The target is a 3-keto-disaccharide hydrolase domain-containing protein from Nitrospira. Its site combines a helix, neighboring strands and loops bearing hydrophobic side chains.

Target sequence: MLVVFGMSVAGGEPHTFAVQRETQEEKEANLKKQATGGLFHKWTFDKDEINKPPAGFGGRSSDQAQPATWSVQPDETAPSRPNVLAVASSCTGCRQLLLAEGLDYEYPDVTVRFRGGDGAAAIGGIAFGAKDAANFYAGVVDLKGSTVQVIRVVDGREAVLAQAPVKLKPVDWHTLRVQRNTIISKDFIETFVDGTLVLSVEDQTLGLGQVGLLASGNSSLFFDSFHAVPLFSHRPLSAPAAY

Starting minibinder, 66 residues in three helices: DDDDVSDEDLEEQLKEIEKLKKVAIDSGDGQLVSIFNNFVMIRLHYPKKFRKALLDNFKGYFLDEQ

Structure prediction before any mutation:
């Protein structure tokens, strides 16, 4: 009995497999894990309540005493009118995450529109493979410092895996996109700014996790049109339930 | 259970997928075509009993119906 991976061929629909006696609840949870390397989802914030965090997200902070403020706000400049997601962060040494709940991705392709606000800094981006504020990857843009980075945090230990200069007007809406993708036999984290590939780095340290947004420093940022897509891979990060 | 998915249900899903393929091609957007092709590959690895739910999820995303 086989689970067929990676083939594009139309044709027969053979096969299934189960080895162990599971409770019905365990069986359903296991099937959802196998069936969900992530889902196709967009968040425009347009139906969320103004002045509140967006529905379906949970905040995480590397400094739990000073969490960021995430709130849906109207914005006439929004790429997807009428609303955007605003963040205010006041913790210079912190990473502030807002993670989409109930969704885990193996190989995410994640995109967001963003612009700087009136804070002293404008440091933000996309988190992925996230378990919590101490374990995640991120693509991070410092709009005022003119850099983009791919970072990895493992048990609270941050490493910069790749970095490049980028010149962006903080007041304009930009596009950040990150992918974790398999090329041949290796996993690459790739970051695009305004449609241009700017970083590509190999890393396989972290795996399945949530996707979301990031802010750092004394930053004010606005986000819109956040979306995530699972990428097909011949190398799943988690094995299927037993054969 | 895959046996609970009729041949008629699978055929209807394939008809819907053909409509989505046409939307992708007619858009002239190479990224939308890539997203569609990626969905097809992922669907082939889903058990039949979850393919309708995946298709509904993809339709909502791809057609902006969420």
């Amino acid at each position: 009995m086989l689970v067929v991976f990676g083939m594009s061929v139309a044709g027969g629909e053979p096969h299934t497999f189960a080895v162990q006696r599971e409770t019905q609840e365990e069986k359903e949870a296991n099937l959802k894990k196998q069936a969900t390397g992530g889902l196709f989802h967009k968040w425009t914030f347009d139906k969320d309540e103004i002045n509140k965090p967006p529905a379906g997200f949970g905040g995480r902070s590397s400094d739990q005493a000073q969490p960021a403020t995430w709130s849906v706000q109207p914005d006439e400049t929004a790429p997807s009118r009428p609303n955007v997601l605003a963040v205010a962060s006041s913790c210079t040494g912190c990473r502030q995450l807002l993670l989409a709940e109930g969704l885990d991705y193996e190989y995410p392709d994640v995109t967001v529109r963003f612009r700087g606000g009136d804070g002293a800094a404008a440091i933000g981006g996309i988190a992925f493979g996230a378990k919590d504020a101490a374990n995640f990857y991120a693509g991070v843009v410092d709009l005022k410092g003119s850099t983009v980075q791919v970072i990895r945090v493992v048990d609270g230990r941050e490493a910069v895996l790749a970095q490049a200069p980028v010149k962006l007007k903080p007041v304009d809406w930009h596009t950040l996109r990150v992918q974790r993708n398999t090329i041949i036999s290796k996993d690459f984290i790739e970051t695009f700014v305004d449609g241009t590939l700017v970083l590509s780095v190999e890393d396989q340290t972290l795996g399945l996790g949530q996707v979301g947004l990031l802010a750092s420093g004394n930053s004010s940022l606005f986000f819109d049109s956040f979306h995530a897509v699972p990428l097909f891979s011949h190398r799943p990060l988690s094995a299927p339930a037993a054969y | 259970d895959d046996d609970d998915v009729s041949d008629e249900d699978l055929e209807e899903q394939l008809k819907e997928i053909e409509k989505l393929k046409k939307v992708a091609i007619d858009s002239g957007d190479g990224q939308l075509v890539s997203i569609f092709n990626n969905f097809v590959m992922i669907r082939l690895h889903y058990p039949k009993k979850f393919r309708k739910a995946l298709l509904d999820n993809f339709k909502g995303y791809f057609l902006d119906e969420q």

All structures here are computed, and every verdict on binding comes from a predicted interface rather than a measurement. Substitutions are always in the binder, and each round is compared with the best design so far.

## Round 1

What does D9E/I42M/Y46L/A53K do? I42 in helix 2 touches target P230 and F232, loop residue Y46 meets target A35, and D9 and A53 make no steady contact.

Prediction: The set is expected to help and is carried forward. The binder shifts, and M42 adds target L31, Q34, A35 and F40 to isoleucine's partners. L46 keeps target A35, while K53 reaches target T36. Flexible methionine probably bridges the target's helix and loops, though its contribution is not isolated.

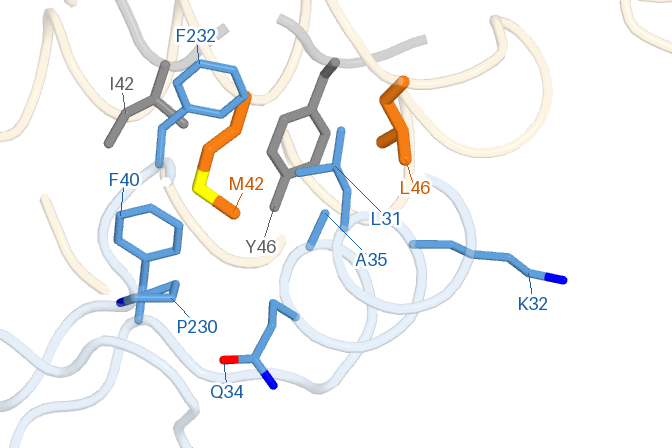
I42M and Y46L near target L31, A35, F40 and F232, with old side chains gray, new ones orange and target residues blue. In every panel, a dashed line is a polar contact in that particular model; the description keeps to bonds found in a majority of the models.

## Round 2

How does Q31K/N38E/Y61F/Q66D fare? Q31 hydrogen-bonds to target T111, and N38 to the backbone of target P230 and F232. Y61 in helix 3 lies against target F40, H41, K42, H227 and V229, while Q66 grazes target K42.

Prediction: It is expected to hurt badly, and the binder cannot be placed reliably. One possible cause is that glutamate cannot donate hydrogen bonds as asparagine does.

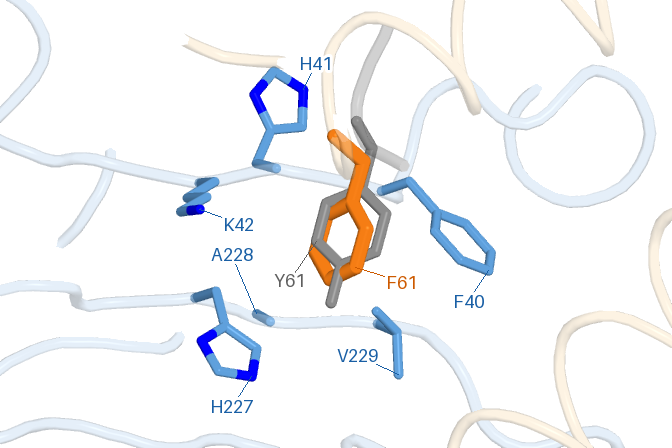
Y61F beside target F40, K42 and H227.

## Round 3

What follows from V23I/S34F/F58V? V23 in helix 1 and S34 in helix 2 lack steady target contacts, and F58 in helix 3 touches target F40.

Prediction: These substitutions are predicted to be advantageous and are kept. F34 rests on target L231, V58 retains target F40, and binder I35 now reaches it too. Extra hydrophobic burial may explain the gain.

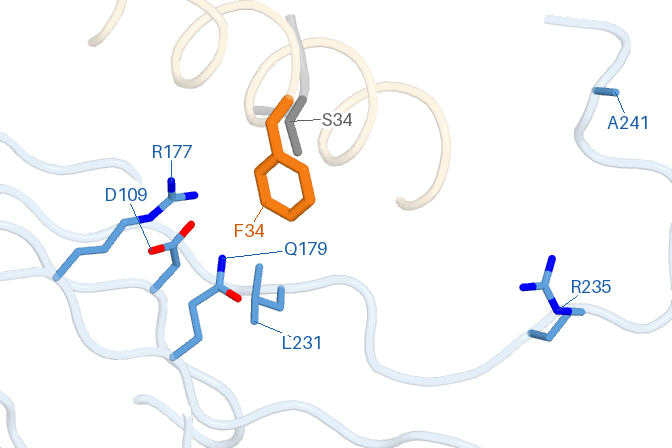
S34F near target R177, Q179 and L231.

## Round 4

What about L44R/N57K/Y61E? L44 has no steady target partner. N57 in helix 3 hydrogen-bonds to the backbone of target L39 and F40, and Y61 covers target F40 through K42 and V229.

Prediction: The combination is predicted to be severely damaging, with no dependable binding position. Charged side chains probably substitute poorly for a backbone-binding amide and a packed ring.

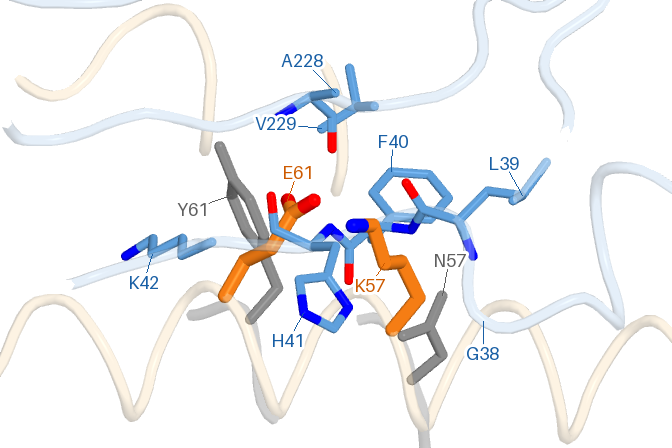
Y61E and N57K, overlaid on the earlier pose, near target L39, F40 and K42.

## Round 5

Does E18W/Q31A/Y61Q help or hurt? E18 is off the interface, Q31 in helix 2 contacts target T111 and R177, and Y61 sits against target F40 and V229.

Prediction: It is expected to hurt greatly. No convincing complex forms, plausibly because both the Q31 hydrogen bond and the Y61 ring are removed.

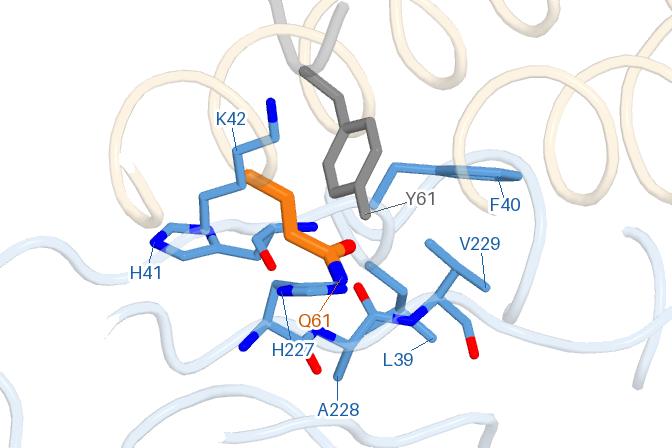
Y61Q, overlaid on the earlier pose, beside target F40, K42 and V229.

## Round 6

What happens with E9D/K21R/M42I/V58F? E9 and K21 lack steady target contacts, M42 spans the target's helix and loops, and V58 touches target F40.

Prediction: This partial reversion is predicted to be very damaging. I42 misses target L31, A35 and F40, and binder N38 loses its bond to target P230. F58 still meets target F40, but binder I35 does not. Shorter, branched isoleucine seems to lack methionine's reach, though F58 may contribute.

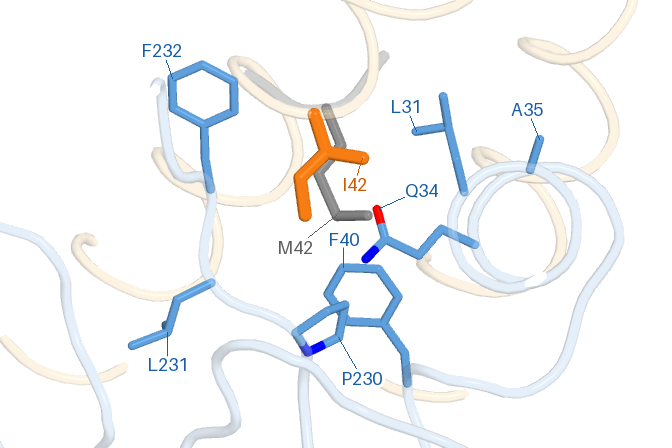
M42I among target L31, A35, F40 and P230.

## Round 7

How does F39A/L46E/L54R/N57G compare? F39 touches target F40, L46 touches target A35, L54 touches both, and N57 bonds to the target's backbone.

Prediction: These changes are expected to hurt severely, leaving the binder's placement uncertain. They probably strip nonpolar cover from target A35 and F40 while putting charges beside them.

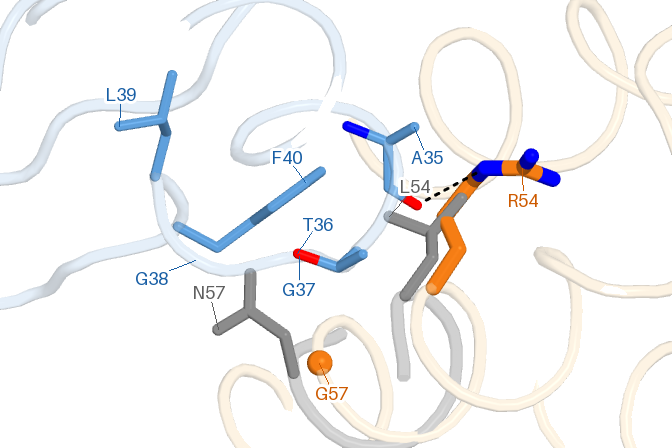
N57G and L54R near target A35, L39 and F40.

## Round 8

What does L44F/F50L/L54V change? L44 is outside the interface. In helix 3, F50 leans on target K32 and T36, and L54 on target A35 and F40.

Prediction: Although all three stay hydrophobic, the set is predicted to be highly damaging. L50 loses target T36, V54 loses target F40, and binder M42 and L46 leave target A35. Side-chain size appears to matter here.

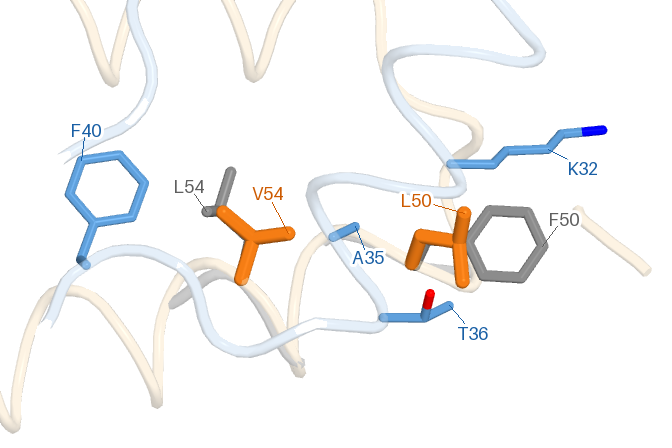
F50L and L54V beside target K32, A35, T36 and F40.

## Round 9

What results from L46S/F50E/V58F/Y61W? L46 and F50 line the target's helix, while V58 and Y61 meet target F40.

Prediction: The variant is expected to hurt binding greatly. W61 keeps tyrosine's contacts and adds target H227, and E50 and F58 keep their partners. However, S46 only brushes target A35, and binder M42 loses target L31. Poorer nonpolar packing along the helix may be responsible.

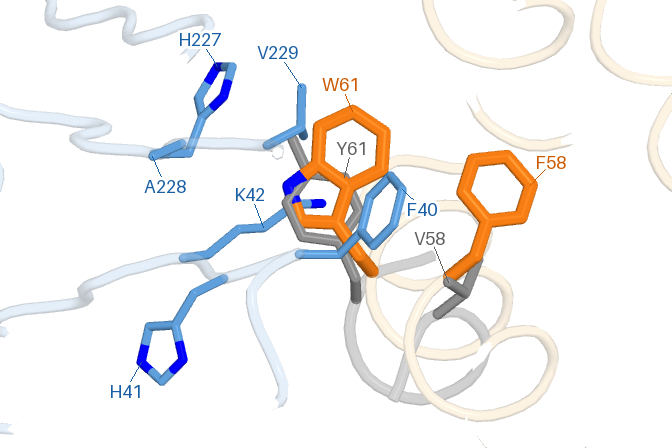
Y61W and V58F near target F40, H227 and V229.

## Round 10

How does V40L/L46F/N57K turn out? V40 has no steady target partner, L46 touches target A35, and N57 bonds to the backbone of target L39 and F40.

Prediction: It is predicted to be strongly damaging. The binder moves, and F46 adds target Q34, but K57 touches only target G37 and binder F39 leaves target F40. Losing asparagine's backbone bonds likely loosens the hold on that loop.

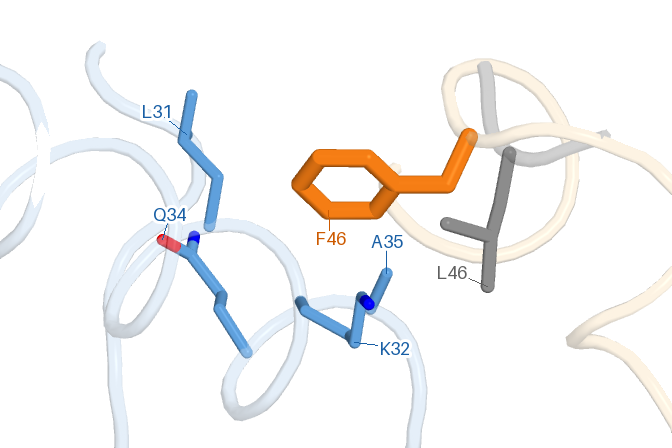
L46F beside target Q34 and A35.

## Round 11

What is the effect of M41K/L46Y/F50D? M41 rests on target F232, L46 on target A35, and F50 on target K32 and T36.

Prediction: The trio is expected to hurt. K41 keeps its partner, and Y46 hydrogen-bonds to the backbone of target L31 and A35. Yet D50 scarcely reaches target K32, binder K49 sits near that like charge, and binder M42 loses the target's helix. These costs apparently outweigh the new bonds.

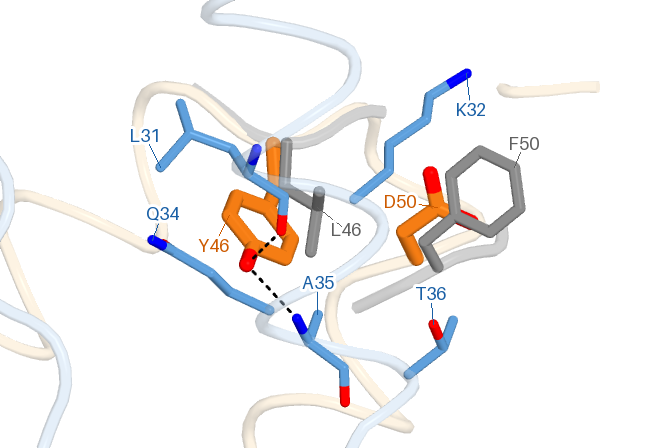
L46Y and F50D along target L31, K32, A35 and T36.

## Round 12

Where does K21T/L44N/Q66Y lead? K21 and L44 make no steady target contact. Terminal Q66 touches target H41 and bonds to the backbone of target F40 and K42.

Prediction: The result is predicted to be very damaging. Y66 merely skims target K42, the binder shifts, and its M42 and F50 lose contacts with the target's helix. Glutamine may help secure the tail.

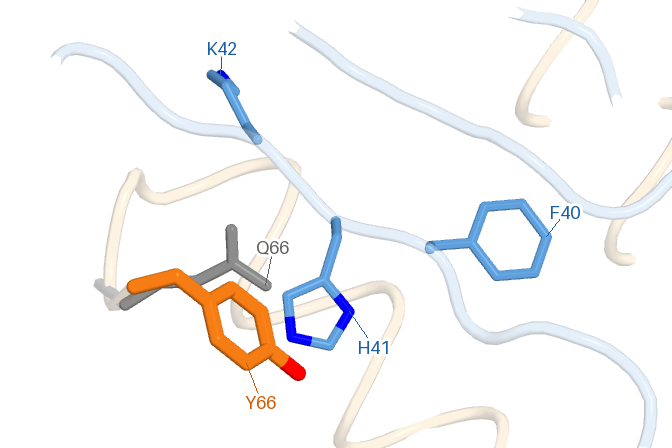
Q66Y near target F40, H41 and K42, with the old binder overlaid on the new pose.

## Round 13

What comes of I17Q/E18D/F36W? I17 and E18 in helix 1 and F36 in helix 2 all lack steady target contacts.

Prediction: The substitutions are predicted to be tolerated, with about the same result, and are not carried forward. The new residues also stay off the interface, which probably explains this.

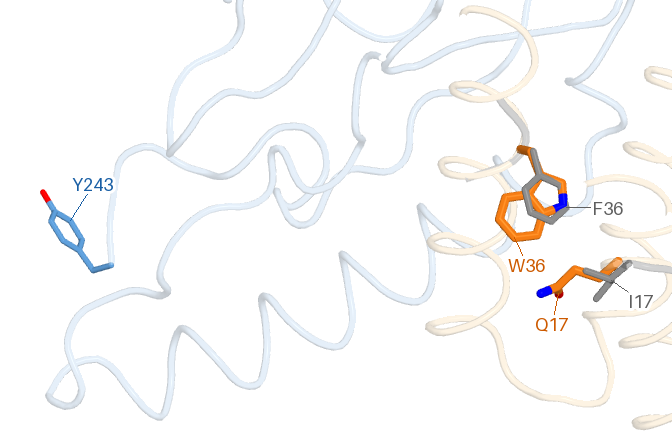
I17Q and F36W, shown with target Y243.

## Round 14

How does F34M/V40R/K53T perform? F34 touches target L231, K53 touches target T36, and V40 has no steady target partner.

Prediction: Together they are expected to hurt substantially. T53 keeps its contact and R40 gains none. M34 leaves target L231 and only grazes target R177 and Q179, while binder M42 loses target L31 and A35. The ring at binder position 34 may steady this edge.

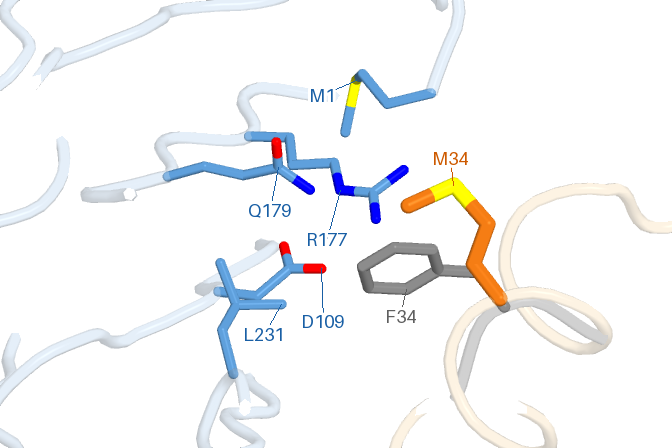
F34M near target R177, Q179 and L231.

## Round 15

What does F34N/N38E/F50M bring? F34 and N38 meet target L231, N38 also bonds to the adjacent backbone, and F50 contacts target K32 and T36.

Prediction: This set is predicted to be severely damaging, and no trustworthy arrangement emerges. Removing two rings and placing a carboxylate near backbone oxygens could both contribute.

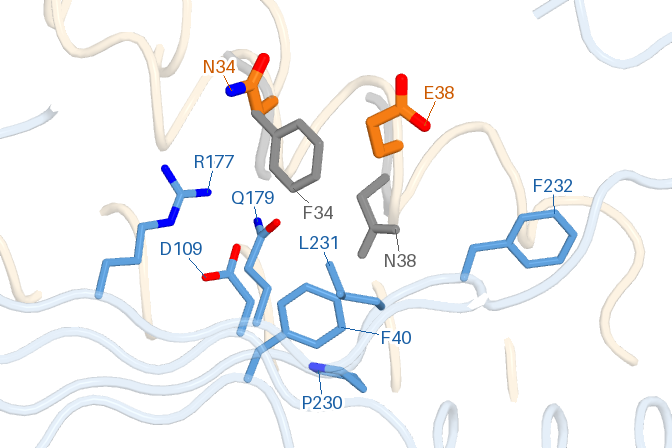
N38E and F34N, overlaid on the earlier pose, near target P230, L231 and F232.

## Round 16

Does I35P/V40I/Y61H/Q66K help or hurt? I35 and Y61 both touch target F40 and V229, Q66 bonds to the target's backbone, and V40 is off the interface.

Prediction: It is expected to hurt badly, with the binding position unresolved. Proline may disrupt helix 2, compounding changes to the ring and tail.

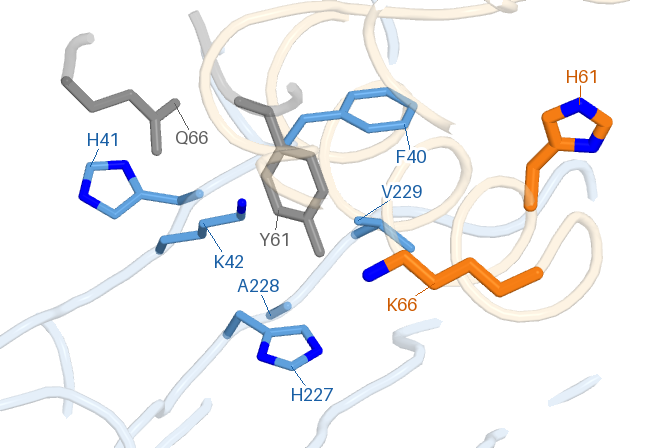
Y61H and Q66K, overlaid on the earlier pose, beside target F40, H41 and K42.

## Round 17

What happens with E18W/F50D/Y61V/Q66Y? E18 lacks a steady target contact, F50 meets the target's helix, and Y61 and Q66 engage target F40 through K42.

Prediction: The changes are predicted to be highly damaging. The binder finds no reliable placement, perhaps because aromatic packing is removed at two separate patches.

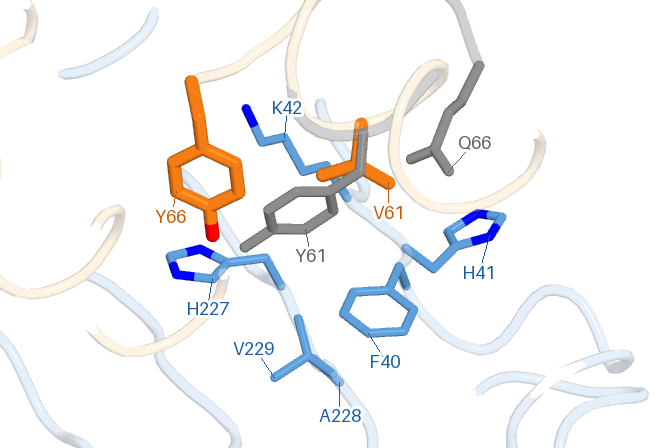
Y61V and Q66Y, overlaid on the earlier pose, near target F40, K42 and V229.

## What the target favors

The best design comes from round 3. It carries D9E/V23I/S34F/I42M/Y46L/A53K/F58V and is predicted to bind far better than the start.

Final sequence: DDDDVSDEELEEQLKEIEKLKKIAIDSGDGQLVFIFNNFVMMRLHLPKKFRKKLLDNVKGYFLDEQ

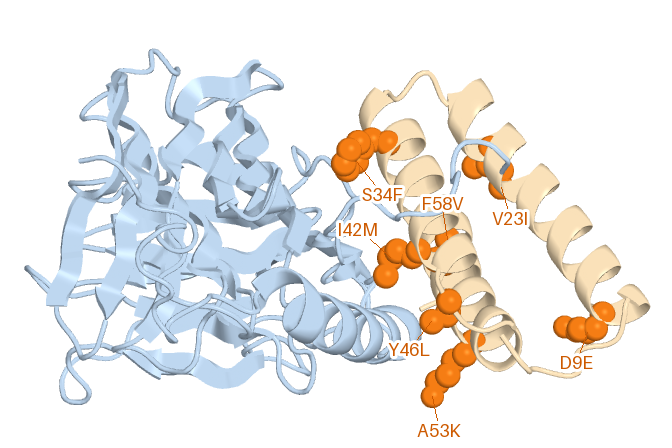
The final complex, with the target pale blue, the binder pale orange and side chains that differ from the start as orange spheres.

Because substitutions come in groups, individual preferences are inferences. The predictions favor a hydrophobic face on helices 2 and 3, with flexible M42 bridging the target's helix and loops. Binder I35, F39, L54 and V58 surround target F40, and binder L46 covers target A35. Aromatic residues suit the edges: F34 on target L231, F50 on target K32 and T36, and Y61 by target H41 and V229.

They also favor neutral amides for hydrogen bonding, with N38, N57 and Q66 facing the target's backbone and Q31 facing target T111. They argue against charging these amides or the hydrophobic face, shrinking binder positions 42, 50 and 54, replacing Y61, or putting proline in helix 2. Binder positions 17, 18 and 36 appear to allow some variation.